The target is a DeoR/GlpR family DNA-binding transcription regulator from Actinomycetes, possibly just one domain of the protein. Its site centres on two β-strands, with hydrophobic surface beside them and charged residues around the rim.

Target sequence: MGTTPLAIAHALVARDDLRDVTVITNGLSTALALEPAIPRFTVVVTGGTLRPLQHSLVEPLASEVLERLRADVVFIGCTGVDPEAGVTNVNLPEATLKRRMLHAAARRVVVADSRKLGVVDLGRVAATAEFDRLLTGEAAPDDVVARLEEAGLAVTRCGGSGAAVRHGVSP

Starting binder, a 75-residue minibinder: HRLRVILNLQFRIKDEDGNEIEVENFAFYQEGDDGPIIVPVPKPDGRIVPIEAKDPEKRAILEEVMRIIEELARQ

Modelled complex:
């Protein structure tokens, strides 16, 4: 029995058929995990001030490289997604960097497990309208999902088979 | 270089005491084919606590992230 990688970096390294991908991240552990895929991938680490327990690089000085970049897609984590308060994060320097990452990308995806829906934390990243899609779990509360979709954010409840899974969109 | 991706993922897991913690930008790894899947969680006292990751919701979310990347990489 093989194991399925739980981190996106390990999954990307294992995909020999994916080539010519540039990964931009503020995560030291993510960047190190991607090293075996170089030079098949290009790995850009932002810079900035290290949070040791999170292994993440944040403000000050994290966002300068992002001013020189345009990305095709961003996957942004958070600590809360609320229809009225938007996407939020408890750590302010991280929230500031997440906003800059969002603005560097054409396609904007927020990622949050189901327990983060309806949660509001200190640092605002962006309004829900600034994102194209939320990826969340099957247990996401139906009432919060409906309100997110009314606000214009497409919601995917991950766990179904098939190609694109869209949940909470009016059936 | 056809696809440019910004990755800034984070996950909420339970630590060894049952407390929920945010794990930001960490790679998960496995020792050997049959070994446990370990999330190395640094603690303020300098210990690194291995946490066994078994979380179908996070796996499903990560699989969808991969599917989107694959779709975009092939365009």
């Amino acid at each position: 029995m093989g194991t399925t990688p739980l981190a996106i970096a390990h999954a990307l390294v294992a995909r020999d058929d994916l080539r010519d991908v540039t990964v931009i991240t503020n995560g030291l552990s993510t960047a190190l995990a991607l090293e075996p895929a170089i030079p098949r991938f290009t790995v850009v680490v932002t810079g900035g001030t290290l949070r040791p327990l999170q292994h993440s690089l944040v403000e000050p000085l994290a966002s300068e490289v992002l001013e020189r970049l345009r990305a095709d897609v961003v996957f942004i984590g958070c600590t809360g997604v609320d229809p009225e308060a938007g996407v939020t994060n408890v750590n302010l320097p991280e929230a500031t960097l997440k906003r800059r990452m969002l603005h560097a990308a054409a396609r904007r995806v927020v990622v949050a497990d189901s327990r983060k829906l309806g949660v509001v934390d200190l640092g605002r990243v962006a309004a829900t309208a600034e994102f194209d899609r939320l990826l969340t779990g099957e247990a996401a509360p139906d009432d919060v999902v409906a309100r997110l979709e009314e606000a214009g954010l497409a919601v995917t409840r991950c766990g179904g088979s098939g190609a694109a899974v869209r949940h909470g969109v009016s059936p | 270089h056809r696809l440019r991706v910004i990755l800034n993922l984070q996950f909420r897991i339970k630590d060894e005491d049952g407390n929920e913690i945010e794990v930001e930008n960490f790679a998960f790894y496995q020792e050997g084919d049959d070994g446990p899947i370990i999330v190395p969680v640094p603690k303020p006292d300098g210990r690194i606590v291995p946490i066994e990751a078994k979380d179908p919701e996070k796996r499903a979310i990560l699989e969808e992230v991969m599917r989107i990347i694959e779709e975009l990489a092939r365009q």

The binder's first strand runs between target Thr22–Ile24 and Val73–Phe75, making backbone hydrogen bonds to both, while its helix lies against target Phe75, Asp113 and Leu135. Every structure and outcome here is computed, and none is measured. Each design adds mutations to the template, the best binder so far.

What happens with Ile6Val + Ile61Trp?

Result: Predicted affinity is about the same. In the first strand, Val6 keeps the backbone bonds and most of the packing, losing only target Ala71. In the helix, Trp61 trades target Asp113 and Thr136 for Val111. Both positions stay hydrophobic, which may explain the tolerance.

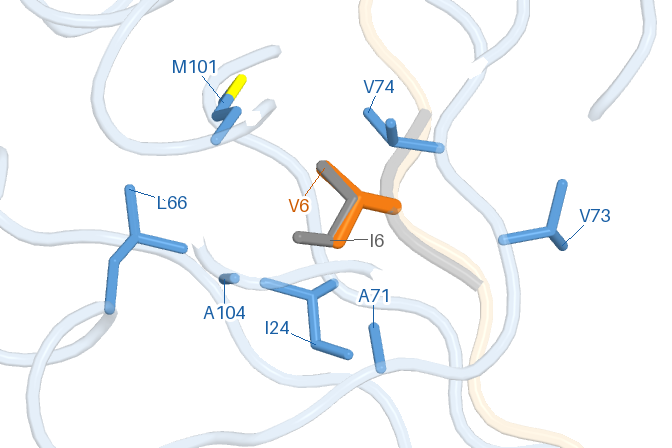
Ile6Val near target Ile24, Val74 and Met101, with the old side chain gray, the new one orange and target residues blue. Each close-up shows one of several predicted models, with close polar atoms joined by dashes; the description keeps to bonds found in a majority of the models.

How does Leu7Val + Leu9Met compare?

Result: The modelled interface holds steady. Val7 leaves target Val23 and Phe75 for Ile8, while Met9, in the following loop, leaves target Ile8 and Val111 for Phe75. The two seem to share out much the same nonpolar surface.

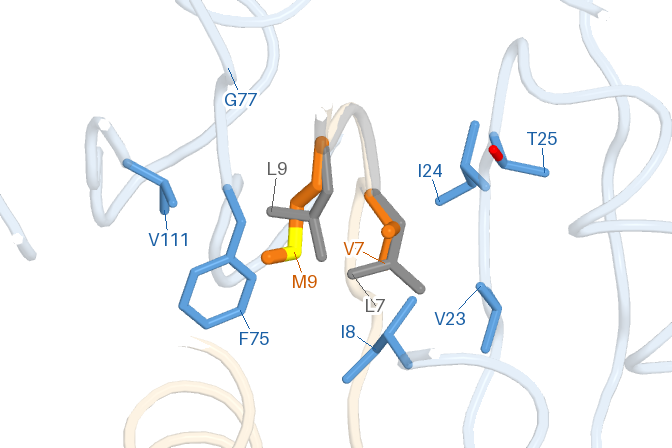
Leu7Val + Leu9Met with target Ile8, Val23, Phe75 and Val111.

What follows from Lys43Arg + Glu70Arg?

Result: A predicted gain, and this design becomes the template. The mutated residues do not explain it: Arg43 has no steady contact, and binder Arg70 replaces the helix's salt bridge to target Arg15 with a like-charge pairing, though it packs on target Leu18. The benefit may be indirect, since binder Ala27 now packs against target Thr30 and bonds to it through its backbone.

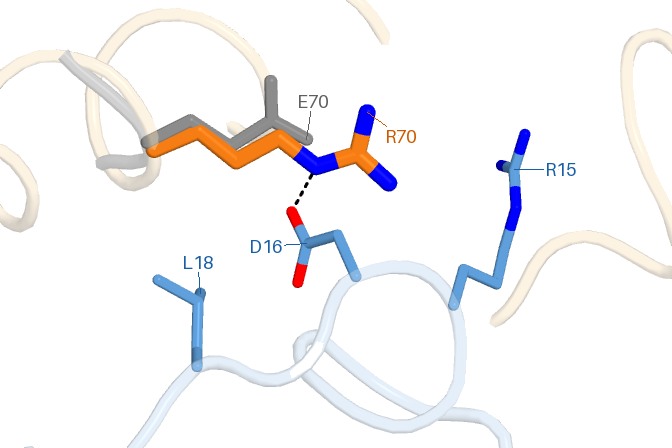
Glu70Arg beside target Arg15 and Leu18.

With those arginines in place, what does Glu20Leu + Ala27His do?

Result: The pair is predicted to impair binding. Leucine cannot keep the salt bridge from binder Glu20 to target Arg115. His27 loses both contacts with target Thr30, perhaps because its ring needs more room than alanine's methyl. Either loss could be responsible.

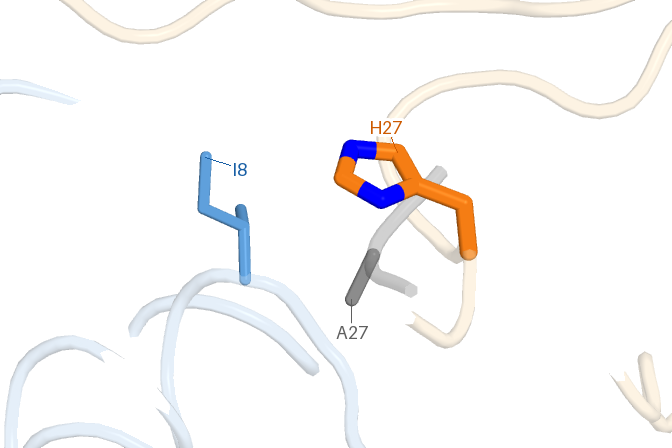
Ala27His near target Ile8, with the old binder laid onto the new pose.

What about Tyr29Glu + Ile69Arg?

Result: There is little predicted change. Glu29, in the fourth strand, moves from target Ile8 and Ala11 to Leu12, and Arg69 gives up the helix's contact with target Phe75. Binder Leu9 picks up that ring, possibly compensating.

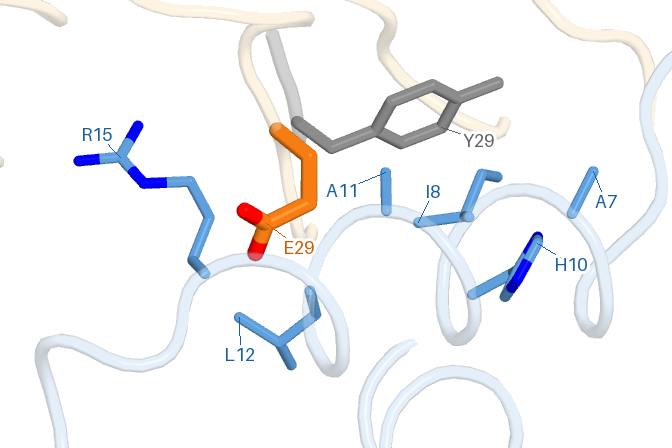
Tyr29Glu among target Ile8, Ala11 and Leu12.

Where does Arg4Lys + Ile6Glu lead?

Result: Predicted affinity stays level. Lys4 preserves the salt bridge to target Asp72, losing only a hydrogen bond to the backbone of target Arg70. Glu6 retains all of isoleucine's contacts. Charge in such nonpolar surroundings is usually costly, so the intact backbone pairing may matter more here.

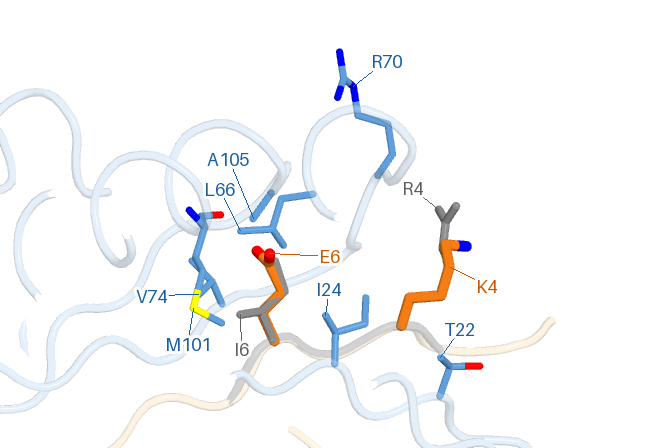
Arg4Lys + Ile6Glu with target Thr22, Ile24, Arg70 and Met101.

How does Gln10Glu + Asp33Glu fare?

Result: The modelled interface deteriorates and the pose shifts. In the second strand, Glu10 turns a hydrogen bond with target Lys98 into a salt bridge, but also brings negative charge near target Glu94. A neutral amide may suit this mixed environment better. Glu33 loses a loop salt bridge to target Arg15 and binder Ala27 leaves target Thr30, so the cause is uncertain.

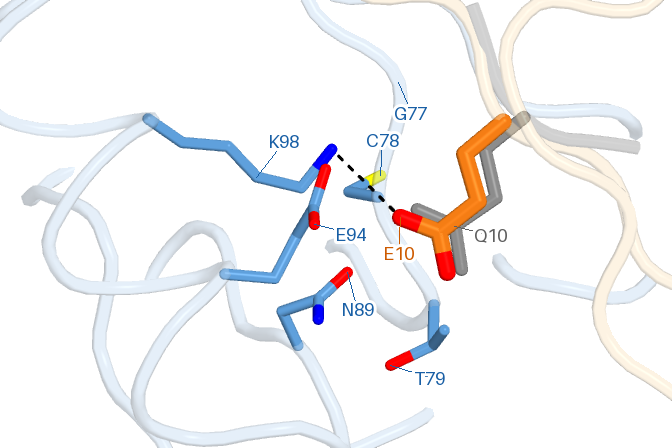
Gln10Glu with target Gly77, Glu94 and Lys98.

What comes of Glu64Asn + Val65Met, both in the helix?

Result: Neither gain nor loss is predicted. The shorter Asn64 keeps target Cys158 but no longer reaches Leu135. Met65 rests on target Phe75 as valine does, suggesting that either nonpolar side chain serves.

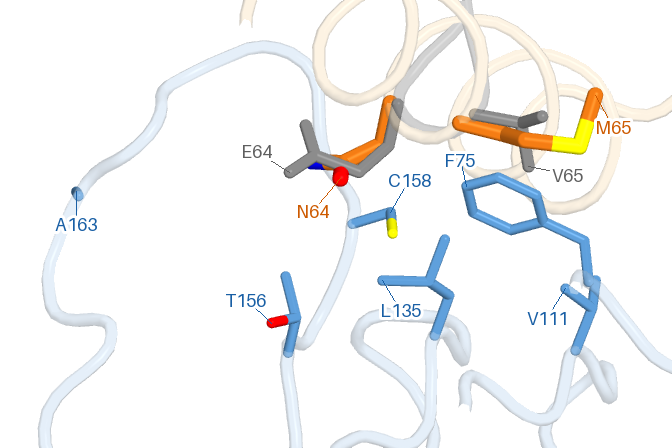
Glu64Asn + Val65Met with target Phe75, Leu135 and Cys158.

What is the effect of Ile6Phe + Lys58Glu?

Result: A predicted loss. Phe6 adds contacts with target Leu66 and Ala104, although its ring could crowd a space that accepts isoleucine, valine and glutamate. In the helix, reversing the charge at position 58 removes a salt bridge to target Asp113. The two effects cannot be separated.

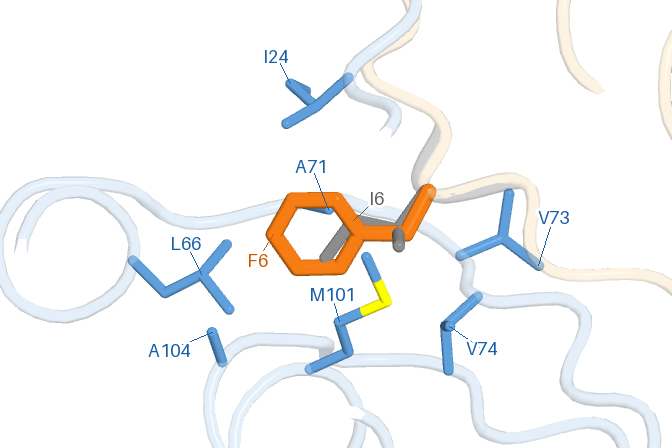
Ile6Phe among target Ile24, Leu66, Met101 and Ala104.

How does the binder respond to Gln10Leu + Gln30Arg?

Result: Predicted affinity is lower. Leu10 cannot hydrogen-bond to target Lys98, and the backbone bond to target Lys116 goes too. Position 30 only grazes the target before and after, though binder Ala27 again leaves target Thr30. Together with the glutamate variant, this suggests that position 10 prefers a neutral, polar side chain.

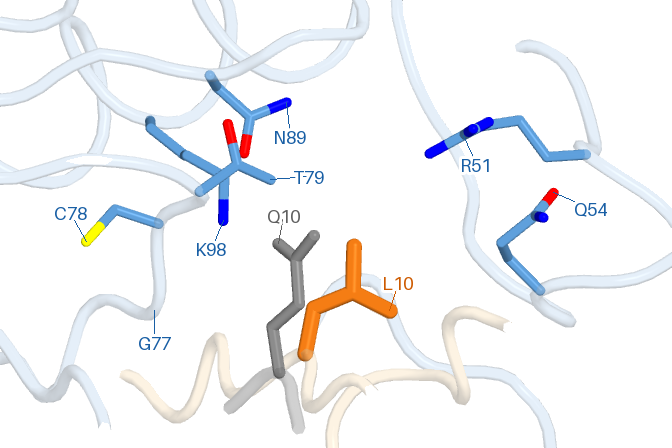
Gln10Leu with target Gly77, Cys78 and Lys98.

What does Val5Tyr + Asn25Tyr bring?

Result: A large predicted loss, with a shifted pose. Tyr5 keeps its backbone bonds but exchanges target Phe75 for Val21 and Val23, and the neighbouring binder Leu3 and Arg4 lose contacts. In the loop, Tyr25 loses all of asparagine's steady contacts, including hydrogen bonds to target Thr30 and Glu94. A ring may not fit at position 5, or the loop may need asparagine.

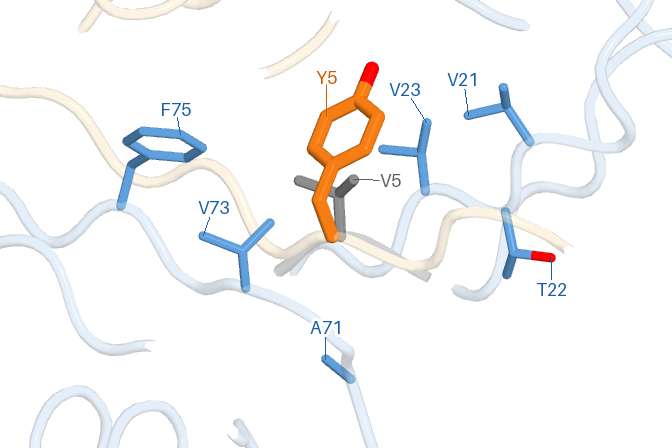
Val5Tyr among target Val21, Val23, Val73 and Phe75.

What changes with His1Arg + Leu9Ser?

Result: These mutations are expected to hurt. Position 1 hardly meets the target in either form. Ser9 loses the packing on target Val111, and the adjacent binder Asn8 loses hydrogen bonds to target Glu94 and Lys98. Since methionine is tolerated at position 9, a sizeable hydrophobic residue probably steadies this loop.

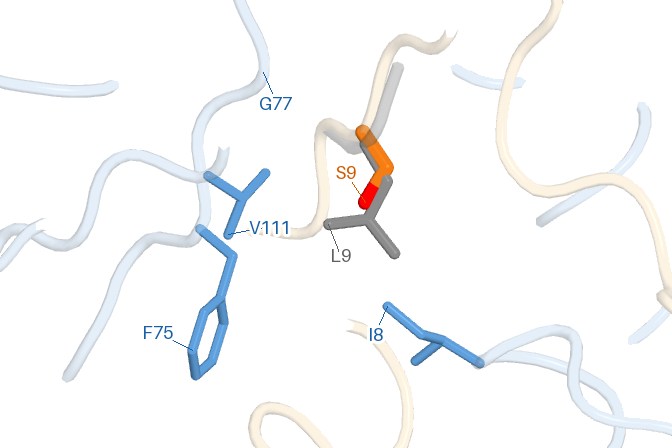
Leu9Ser near target Phe75, Gly77 and Val111.

How does Leu7Asn + Pro40Phe turn out?

Result: The modelled interface improves, making this the new template. Asn7 keeps the backbone bond to target Ile24 but releases Phe75, which binder Leu9 takes up. In the fifth strand, Phe40 covers target Ala9 and Ala33 where proline touches Ile8, and such small side chains plausibly leave room for a ring. Binder Asn8 loses its bond to target Glu94 but gains contacts with Ile76 and Gly77. Neither mutation can be credited alone.

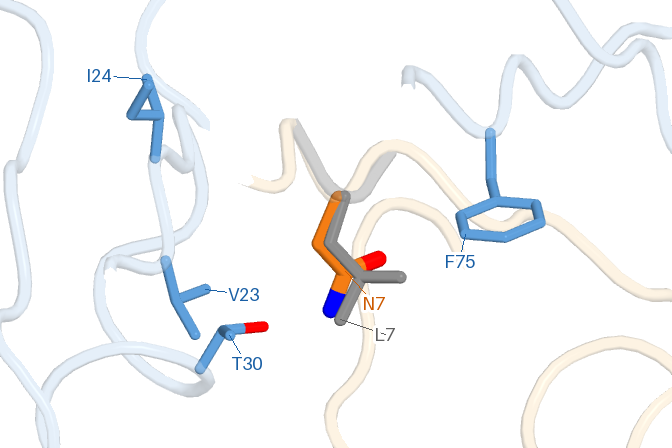
Leu7Asn with target Val23, Ile24 and Phe75.

On this template, what does Val5Trp + Asn25Ser do?

Result: Predicted affinity is far lower, and no reliable pose emerges, so there are no new contacts to read. In the template, Val5 sits against target Val73 and Phe75, and Asn25 against target Asn26 and Gly27. A large ring at position 5 again accompanies a severe drop, but so does replacing Asn25.

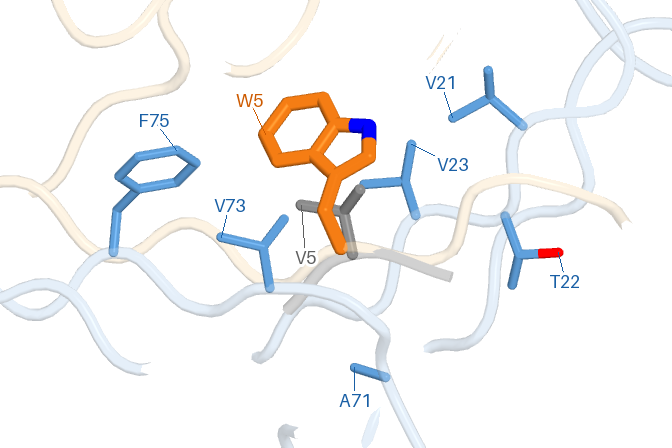
Val5Trp with target Val23, Val73 and Phe75.

What happens with Phe11His + Val49Met?

Result: The pair is predicted to impair binding. The more polar His11 loses the second strand's packing on target Val111, and binder Lys58 loses its salt bridge to target Asp113, which binder Arg12 takes over. Position 49 has no steady contact either way, making position 11 the likelier cause.

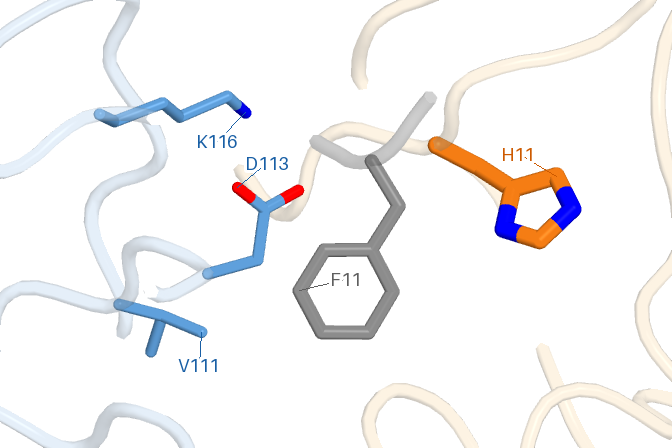
Phe11His near target Val111, Asp113 and Lys116.

The best design overall carries Leu7Asn + Pro40Phe + Lys43Arg + Glu70Arg. Its interface is confidently modelled, and its predicted affinity is higher than that of the starting binder.

Final sequence: HRLRVINNLQFRIKDEDGNEIEVENFAFYQEGDDGPIIVFVPRPDGRIVPIEAKDPEKRAILEEVMRIIRELARQ

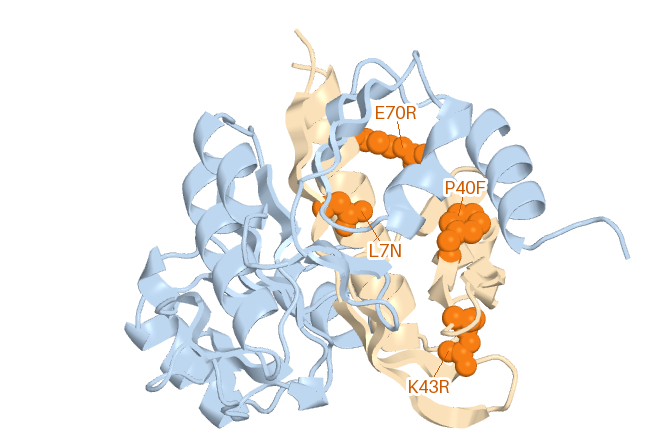
The final complex, with the target pale blue, the binder pale orange and the side chains that differ from the start as orange spheres.

For this target, the predictions favor a binder strand, positions 3–8, whose backbone pairs with both target strands. Along it they favor a positive residue at 4 for target Asp72, a compact hydrophobe at 5, and Asn8 bonding to target Asn26 and Lys98. Positions 6 and 7 accept some polarity. Beyond the strand, they favor sizeable hydrophobes at 9 and 11 near target Val111, and neutral Gln10 beside target Lys98.

Around that core, they favor Asn25 and a small residue at 27 against target Thr30, with Phe40 over the target's two alanines. The helix presents nonpolar residues to target Phe75 and Leu135, and binder Glu20 and Lys58 complement target Arg115 and Asp113.

The changes to avoid, as far as paired mutations can show, are aromatic rings at 5 and possibly 6, replacing Asn25 or Gln10, polar residues at 9 or 11, extra bulk at 27, and removing the charge partners at 20 and 58.